User: The target is an HU family DNA-binding protein from Alphaproteobacteria: MANTFSKLELASAISDKQEISQASANELVQAVLGTIMEEVKNGKEVRLMGFGTFSKAHRKATTGRNPSTGESIKISASNRPKFKAGKGFKDLLN

The starting minibinder is: SSSDDEDEEELASTIEFFKALLKKFENIFKNDPGGANKAMLALVSAMIAILEAELKGGKLSPEIKKRIETLIAEMKALAAELKKQIEKEKS

Predicted structure:
Amino acid sequence: MANTFSKLELASAISDKQEISQASANELVQAVLGTIMEEVKNGKEVRLMGFGTFSKAHRKATTGRNPSTGESIKISASNRPKFKAGKGFKDLLN
Amino acid sequence: SSSDDEDEEELASTIEFFKALLKKFENIFKNDPGGANKAMLALVSAMIAILEAELKGGKLSPEIKKRIETLIAEMKALAAELKKQIEKEKS
């Protein structure tokens, strides 16, 4: 808690600053996060000027070797979320 | 980068993301027009701040800068309209 800033704290800050209810602020936070995840799931890059880019990194299915048995093993294709900070964000931290 | 096309794509992506949020906010607040105006103003204000920061910090082509300036002007007009609606609702 001392070194973190939670989603609840973010919603509270928005509620106070924008003079909207806590419930409404929670909905806005969920809408932002949900939209990013939904677009990335659909294969889009969410490029936010001055902040960064959210995307999906794809690892192809591949074949490895079990070092214990020498047998081929299939390593399944997978997707993972990726964030690349933009210049504006990097500059802000320095 | 030296690519104006890459900067244009980043700007377009940012705009489309905010448009998608505006639509979601409309639905979230369909039964709370006062809350809708405040939420919309918050989003528009954040967009203006992001765009203004890009004008100050970025090495953008004159064409991209002008498009951002035009967008900021449009967003400021929308913000002014939202502020009027919010003030009218306080009566």

Expert: All structures and binding effects here are predicted from computer-generated interfaces, not measured.

User: Binder helix 1 rests L11 and T14 on target M49, and F29 on target S24. T14 also hydrogen-bonds to the target backbone at R47 and M49. Assume L11F/T14L/F29T is introduced. Is binding predicted to drop?

Expert: Yes, sharply, so the start remains the incumbent. No reliable pose emerges. Losing threonine's hydrogen-bonding hydroxyl may contribute.

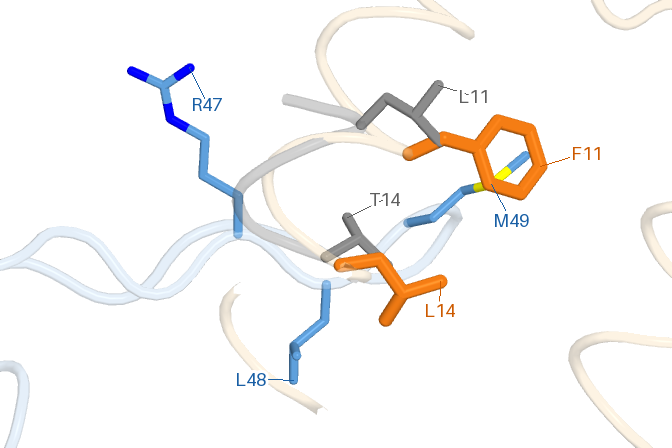
T14L/L11F near target R47, L48 and M49, with old side chains gray, new ones orange and target residues blue. Only one of the repeated predictions is pictured each time, with dashes for its possible hydrogen bonds; a bond that most other predictions lack is treated as absent in the text.

User: Binder L21 in helix 1 touches target V32 and T35, while L51 in helix 2 grazes target M49. Does L21V/L51F leave binding intact?

Expert: Yes, predicted binding improves, and this candidate becomes the incumbent. V21 keeps both contacts, and F51 settles against target M49, perhaps burying more of that nonpolar side chain.

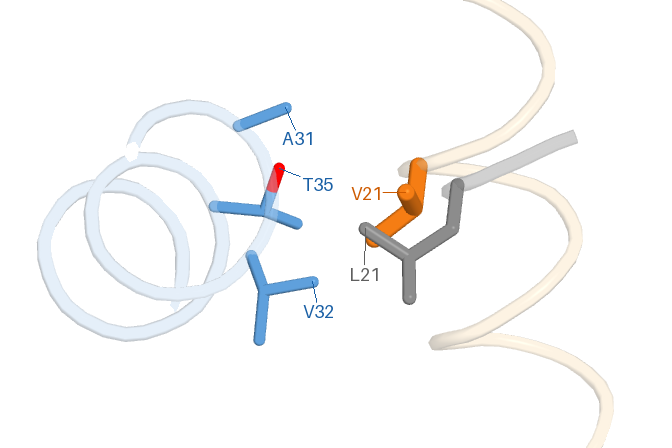
L21V beside target A31, V32 and T35.

User: Binder K24 in helix 1 touches target T35 and salt-bridges to target E38; A39 in helix 2 brushes target I20 and L28. Does K24I/A39M render the binder less effective?

Expert: Yes, far less in the prediction, so the incumbent stays. The pose is uncertain, but isoleucine cannot form the salt bridge, and methionine may be too long.

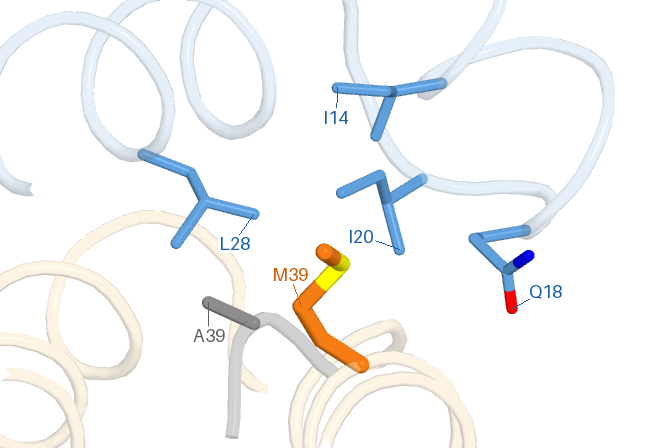
A39M near target Q18, I20 and L28.

User: In binder helix 1, E10 touches target M49, and S13 hydrogen-bonds to target R47's backbone. Binder loop residue K59 meets target K87. With E10R/S13D/K59Q, is binding predicted to drop?

Expert: Yes, it is, and the incumbent holds. R10 keeps its contact, Q59 leaves the target, and D13 trades the backbone bond for a salt bridge with target R47, possibly a poor exchange.

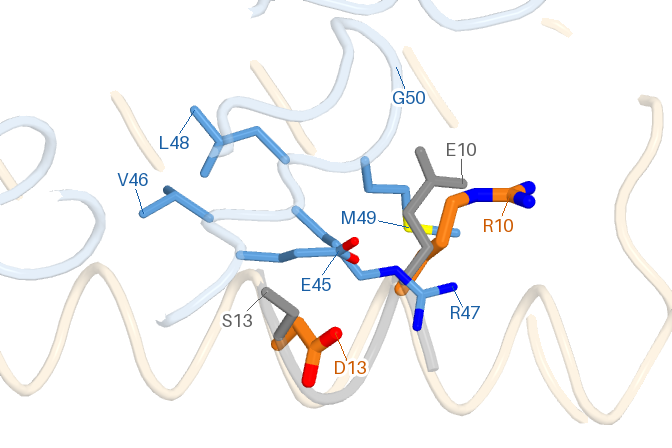
E10R/S13D along target V46, R47 and M49.

User: In binder helix 2, G35 grazes target S24, A39 grazes target I20 and L28, and L43 has no lasting contact. Does G35E/A39V/L43F leave binding intact?

Expert: Yes, predicted binding improves greatly, and all three carry forward. E35 hydrogen-bonds to target S21 and S24, V39 nestles against target I20 and L28, and F43 just reaches target V32. New polar bonds and fuller hydrophobic packing probably share the credit.

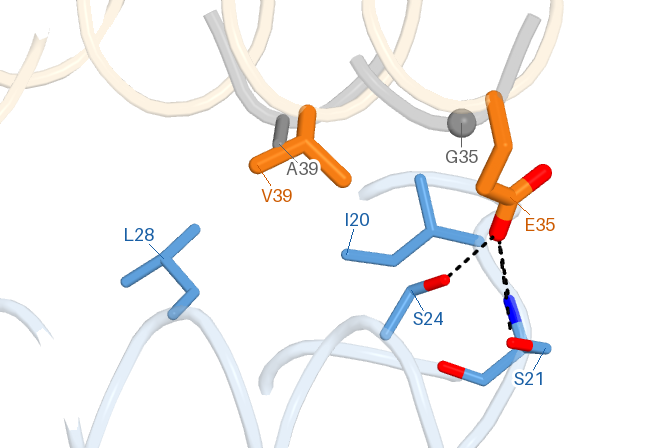
G35E/A39V facing target I20, S21, S24 and L28.

User: Binder E35 now bonds to those serines, E10 touches target R47 and M49, and A20 in helix 1 skims target T35. Does E10R/A20F/E35F make the binder less effective?

Expert: Yes, predicted binding is much weaker, so nothing is kept. There is no dependable pose, though F35 cannot supply glutamate's hydrogen bonds.

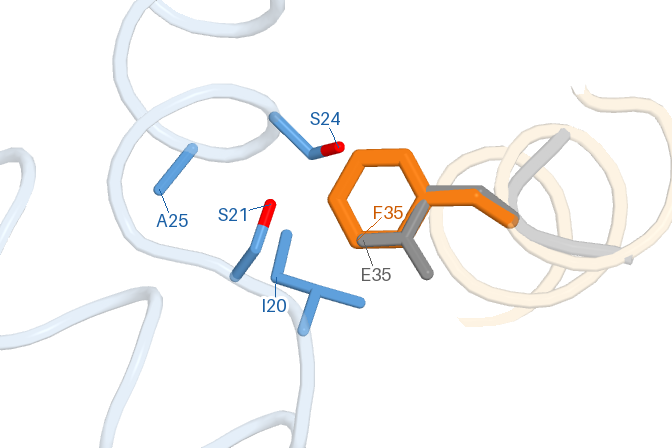
E35F, overlaid on the earlier design's pose, near target S21 and S24.

User: Binder K38 in helix 2 lightly touches target E19 and I20. Assume it changes alongside those same glutamates, giving E10D/E35L/K38H. Is binding predicted to drop?

Expert: Yes, steeply, and the incumbent stands. D10 salt-bridges to target R47 and H38 grazes target I20, but L35 only leans on target S24. Its missing hydrogen bonds are a likely cost, as are contacts lost by binder I28 and F29.

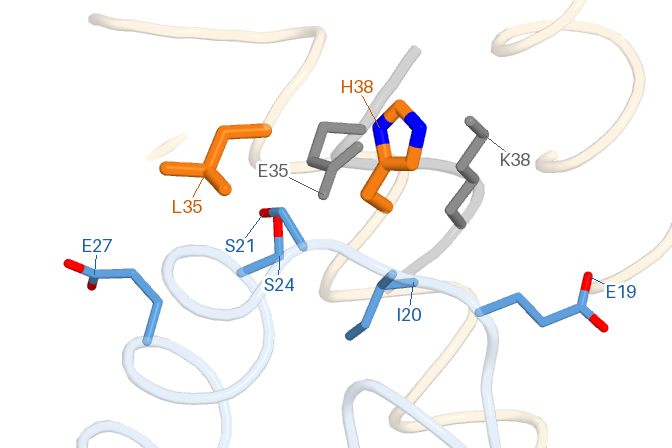
E35L/K38H near target E19, I20, S21 and S24.

User: Binder E10 lies against target R47 and M49, and K24 against target A31, T35 and E38. Does E10Q/K24F leave binding intact?

Expert: No, it badly impairs predicted binding and is dropped. Q10 makes only glancing contacts, and F24 retains just target A31. Losing the salt bridge to target E38 plausibly matters.

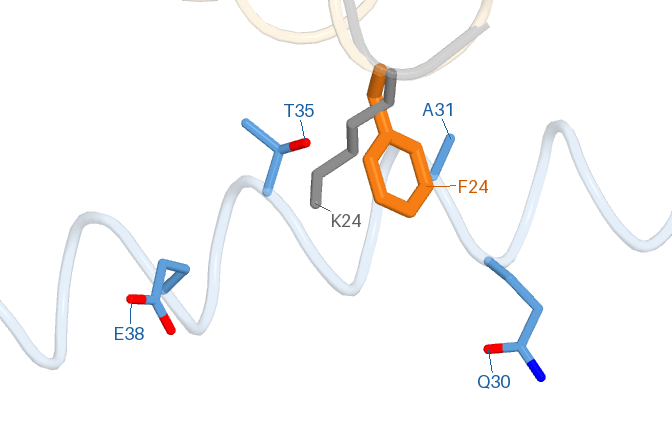
K24F beside target A31, T35 and E38.

User: In binder helix 1, F17 contacts target V32, T35, I36, V46 and L48, and F25 covers target L28 and A31. Binder loop residue L60 has no stable contact. Does F17L/F25V/L60Y render the binder less effective?

Expert: No, it is predicted to be about equally effective, and the incumbent stays. L17 loses target V32 and V25 loosens, while Y60 reaches target M49. That gain, with new packing by binder F43 and I68, may offset the losses.

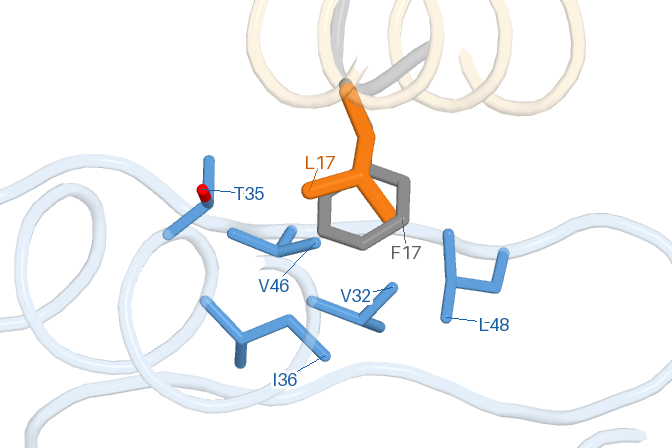
F17L among target V32, T35, I36, V46 and L48.

User: Binder T14 bonds to the target backbone, E16 in helix 1 pairs with target K44, and E35 holds the target serines. With T14I/E16Y/E35H, is binding predicted to drop?

Expert: Yes, heavily, so this candidate is set aside. No trustworthy pose appears, perhaps because three polar attachments are disturbed together.

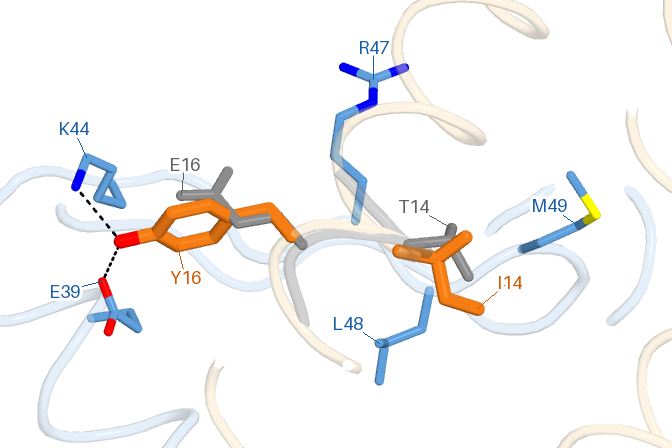
T14I/E16Y near target K44, R47 and M49.

User: In binder helix 2, F43 brushes target V32 and E54 rests on target M49. Does F43W/E54I leave binding intact?

Expert: Yes, predicted binding is essentially untouched, and the incumbent remains. W43 presses on target V32 and I54 adds target G50, but binder T14, K24 and F25 each lose some packing, possibly cancelling the benefit.

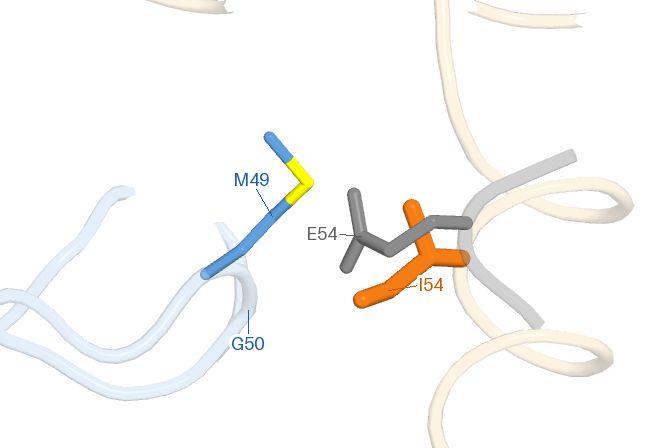
E54I beside target M49 and G50.

User: Binder F43 still brushes target V32, and K59 sits near the likewise positive target K87. Does F43L/K59R make the binder less effective?

Expert: Yes, less effective by prediction, so neither is kept. Both new side chains lack lasting target contact, and binder V39 loses target L28. Thinner hydrophobic packing may be responsible.

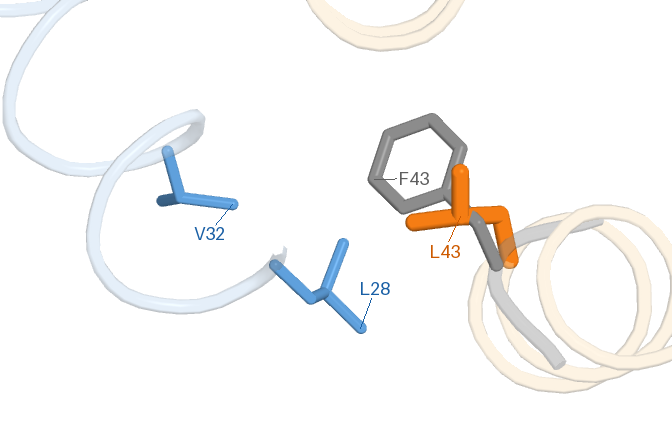
F43L near target L28 and V32.

User: Binder F29 touches target S24 and E27, E35 bonds to target S21 and S24, and E54 meets target M49. Assume F29M/E35K/E54R is introduced. Is binding predicted to drop?

Expert: Yes, by a lot, leaving the incumbent in place. R54 keeps its contact, M29 disengages, and K35 turns to target E27. That salt bridge apparently cannot replace the lost hydrogen bonds and packing.

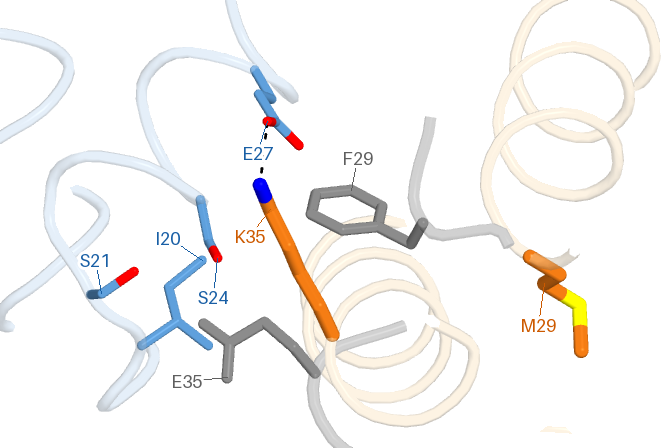
E35K/F29M near target S21, S24 and E27.

User: Binder E10 touches target R47 and M49, F17 fills the hydrophobic patch around target I36, and E35 holds the serines. Does E10F/F17Y/E35D leave binding intact?

Expert: No, predicted binding suffers greatly, and the incumbent holds. F10 lies along target R47 to M49, Y17 hydrogen-bonds to target V32's backbone, and D35 keeps the serine bonds. These contacts do not explain the fall, though burying tyrosine's hydroxyl could be costly.

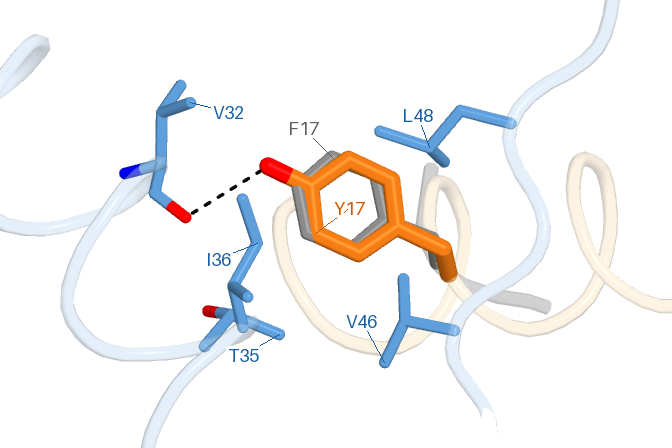
F17Y among target V32, I36, V46 and L48.

User: Binder E16 pairs with target K44, K38 skims target E19 and I20, and F43 skims target V32. Does E16K/K38G/F43L render the binder less effective?

Expert: Yes, far less in the prediction, so none carries forward. K16 puts a positive charge beside target K44, probably turning attraction into repulsion. G38 grazes target I20 but may destabilize its own helix, and L43 loses contact.

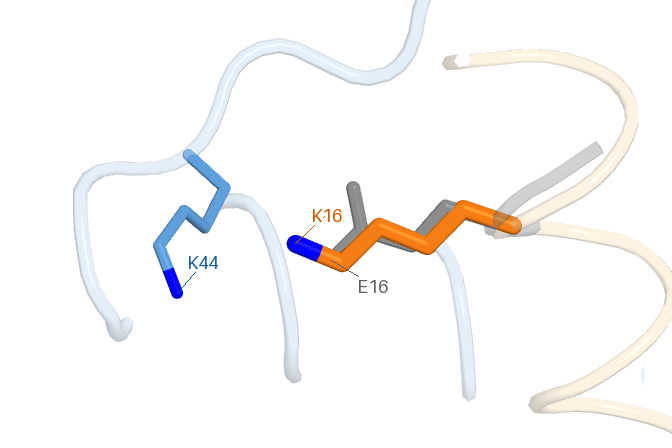
E16K beside target K44.

User: Binder K24 contacts target A31, T35 and E38, F25 covers target L28 and A31, and binder loop residue G57 has no regular partner. With K24R/F25L/G57N, is binding predicted to drop?

Expert: No, it is predicted to rise, making this the incumbent. R24 keeps the salt bridge and adds a hydrogen bond to target G34's backbone. L25 retains both contacts, and N57 stays unengaged. Binder F43 tightens on target V32, while F51 leaves target M49. Arginine's extra bond may help, though no candidate isolates it.

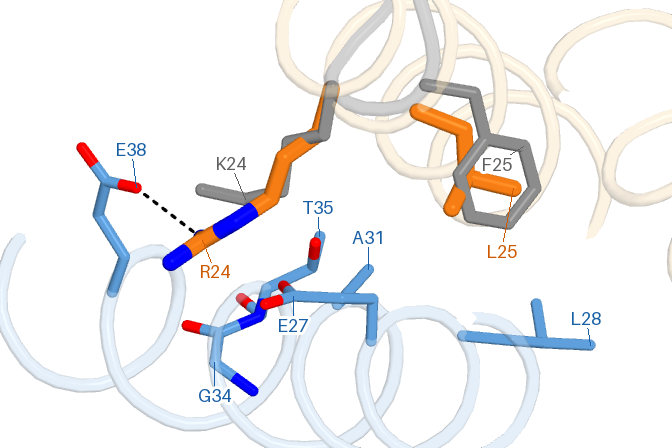
K24R/F25L facing target L28, A31, G34 and E38.

User: Binder E9 in helix 1 salt-bridges to target R47, while R67 in helix 3 has no consistent contact. Does E9R/R67H leave binding intact?

Expert: Yes, predicted binding stays about level, and the incumbent is retained. H67 remains unengaged, and R9 sits near target R47 despite their like charges, suggesting that this salt bridge contributes little.

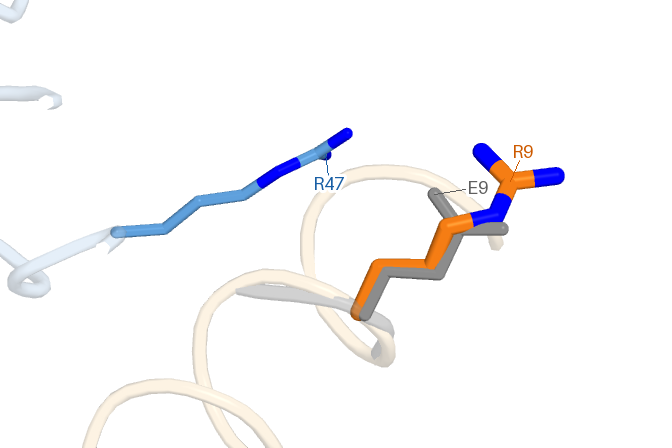
E9R beside target R47.

User: Which design is best overall, and what does this target want?

Expert: The best carries L21V/K24R/F25L/G35E/A39V/L43F/L51F/G57N and is predicted to bind far better than the start: SSSDDEDEEELASTIEFFKAVLKRLENIFKNDPGEANKVMLAFVSAMIAIFEAELKNGKLSPEIKKRIETLIAEMKALAAELKKQIEKEKS

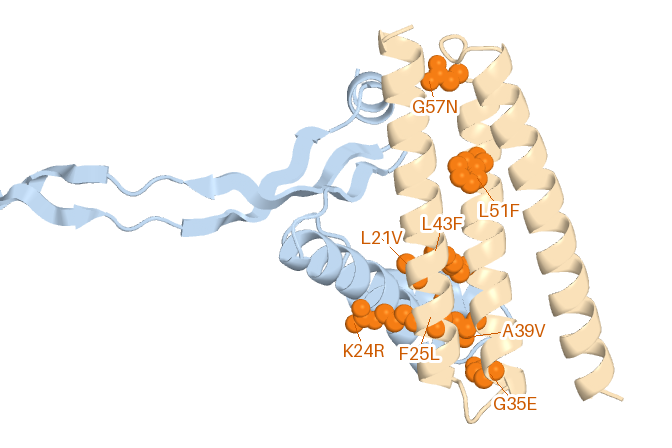
The whole final complex, with the target pale blue, the binder pale orange and side chains that differ from the start as orange spheres.

Because mutations come in groups, preferences at single positions are inferences. The predictions favor a hydrophobic binder face: F17 against target V32, I36, V46 and L48, aliphatic V21, L25 and V39 along the target helix from L28 to T35, and an aromatic residue at binder position 43.

Around that face they favor specific polar partners. Binder S13 and T14 bond to the target backbone around R47, E35 engages the target's S21 and S24 region, acidic E16 complements target K44, and a long positive side chain at binder position 24 reaches target E38. Binder positions 9, 25 and 54 appear more tolerant.

The predictions disfavor candidates with hydrophobic replacements at binder positions 14, 24 or 35, lysine at 16, tyrosine at 17 or methionine at 39. Every candidate replacing binder E10 or E35 also loses predicted binding, so both glutamates are best kept.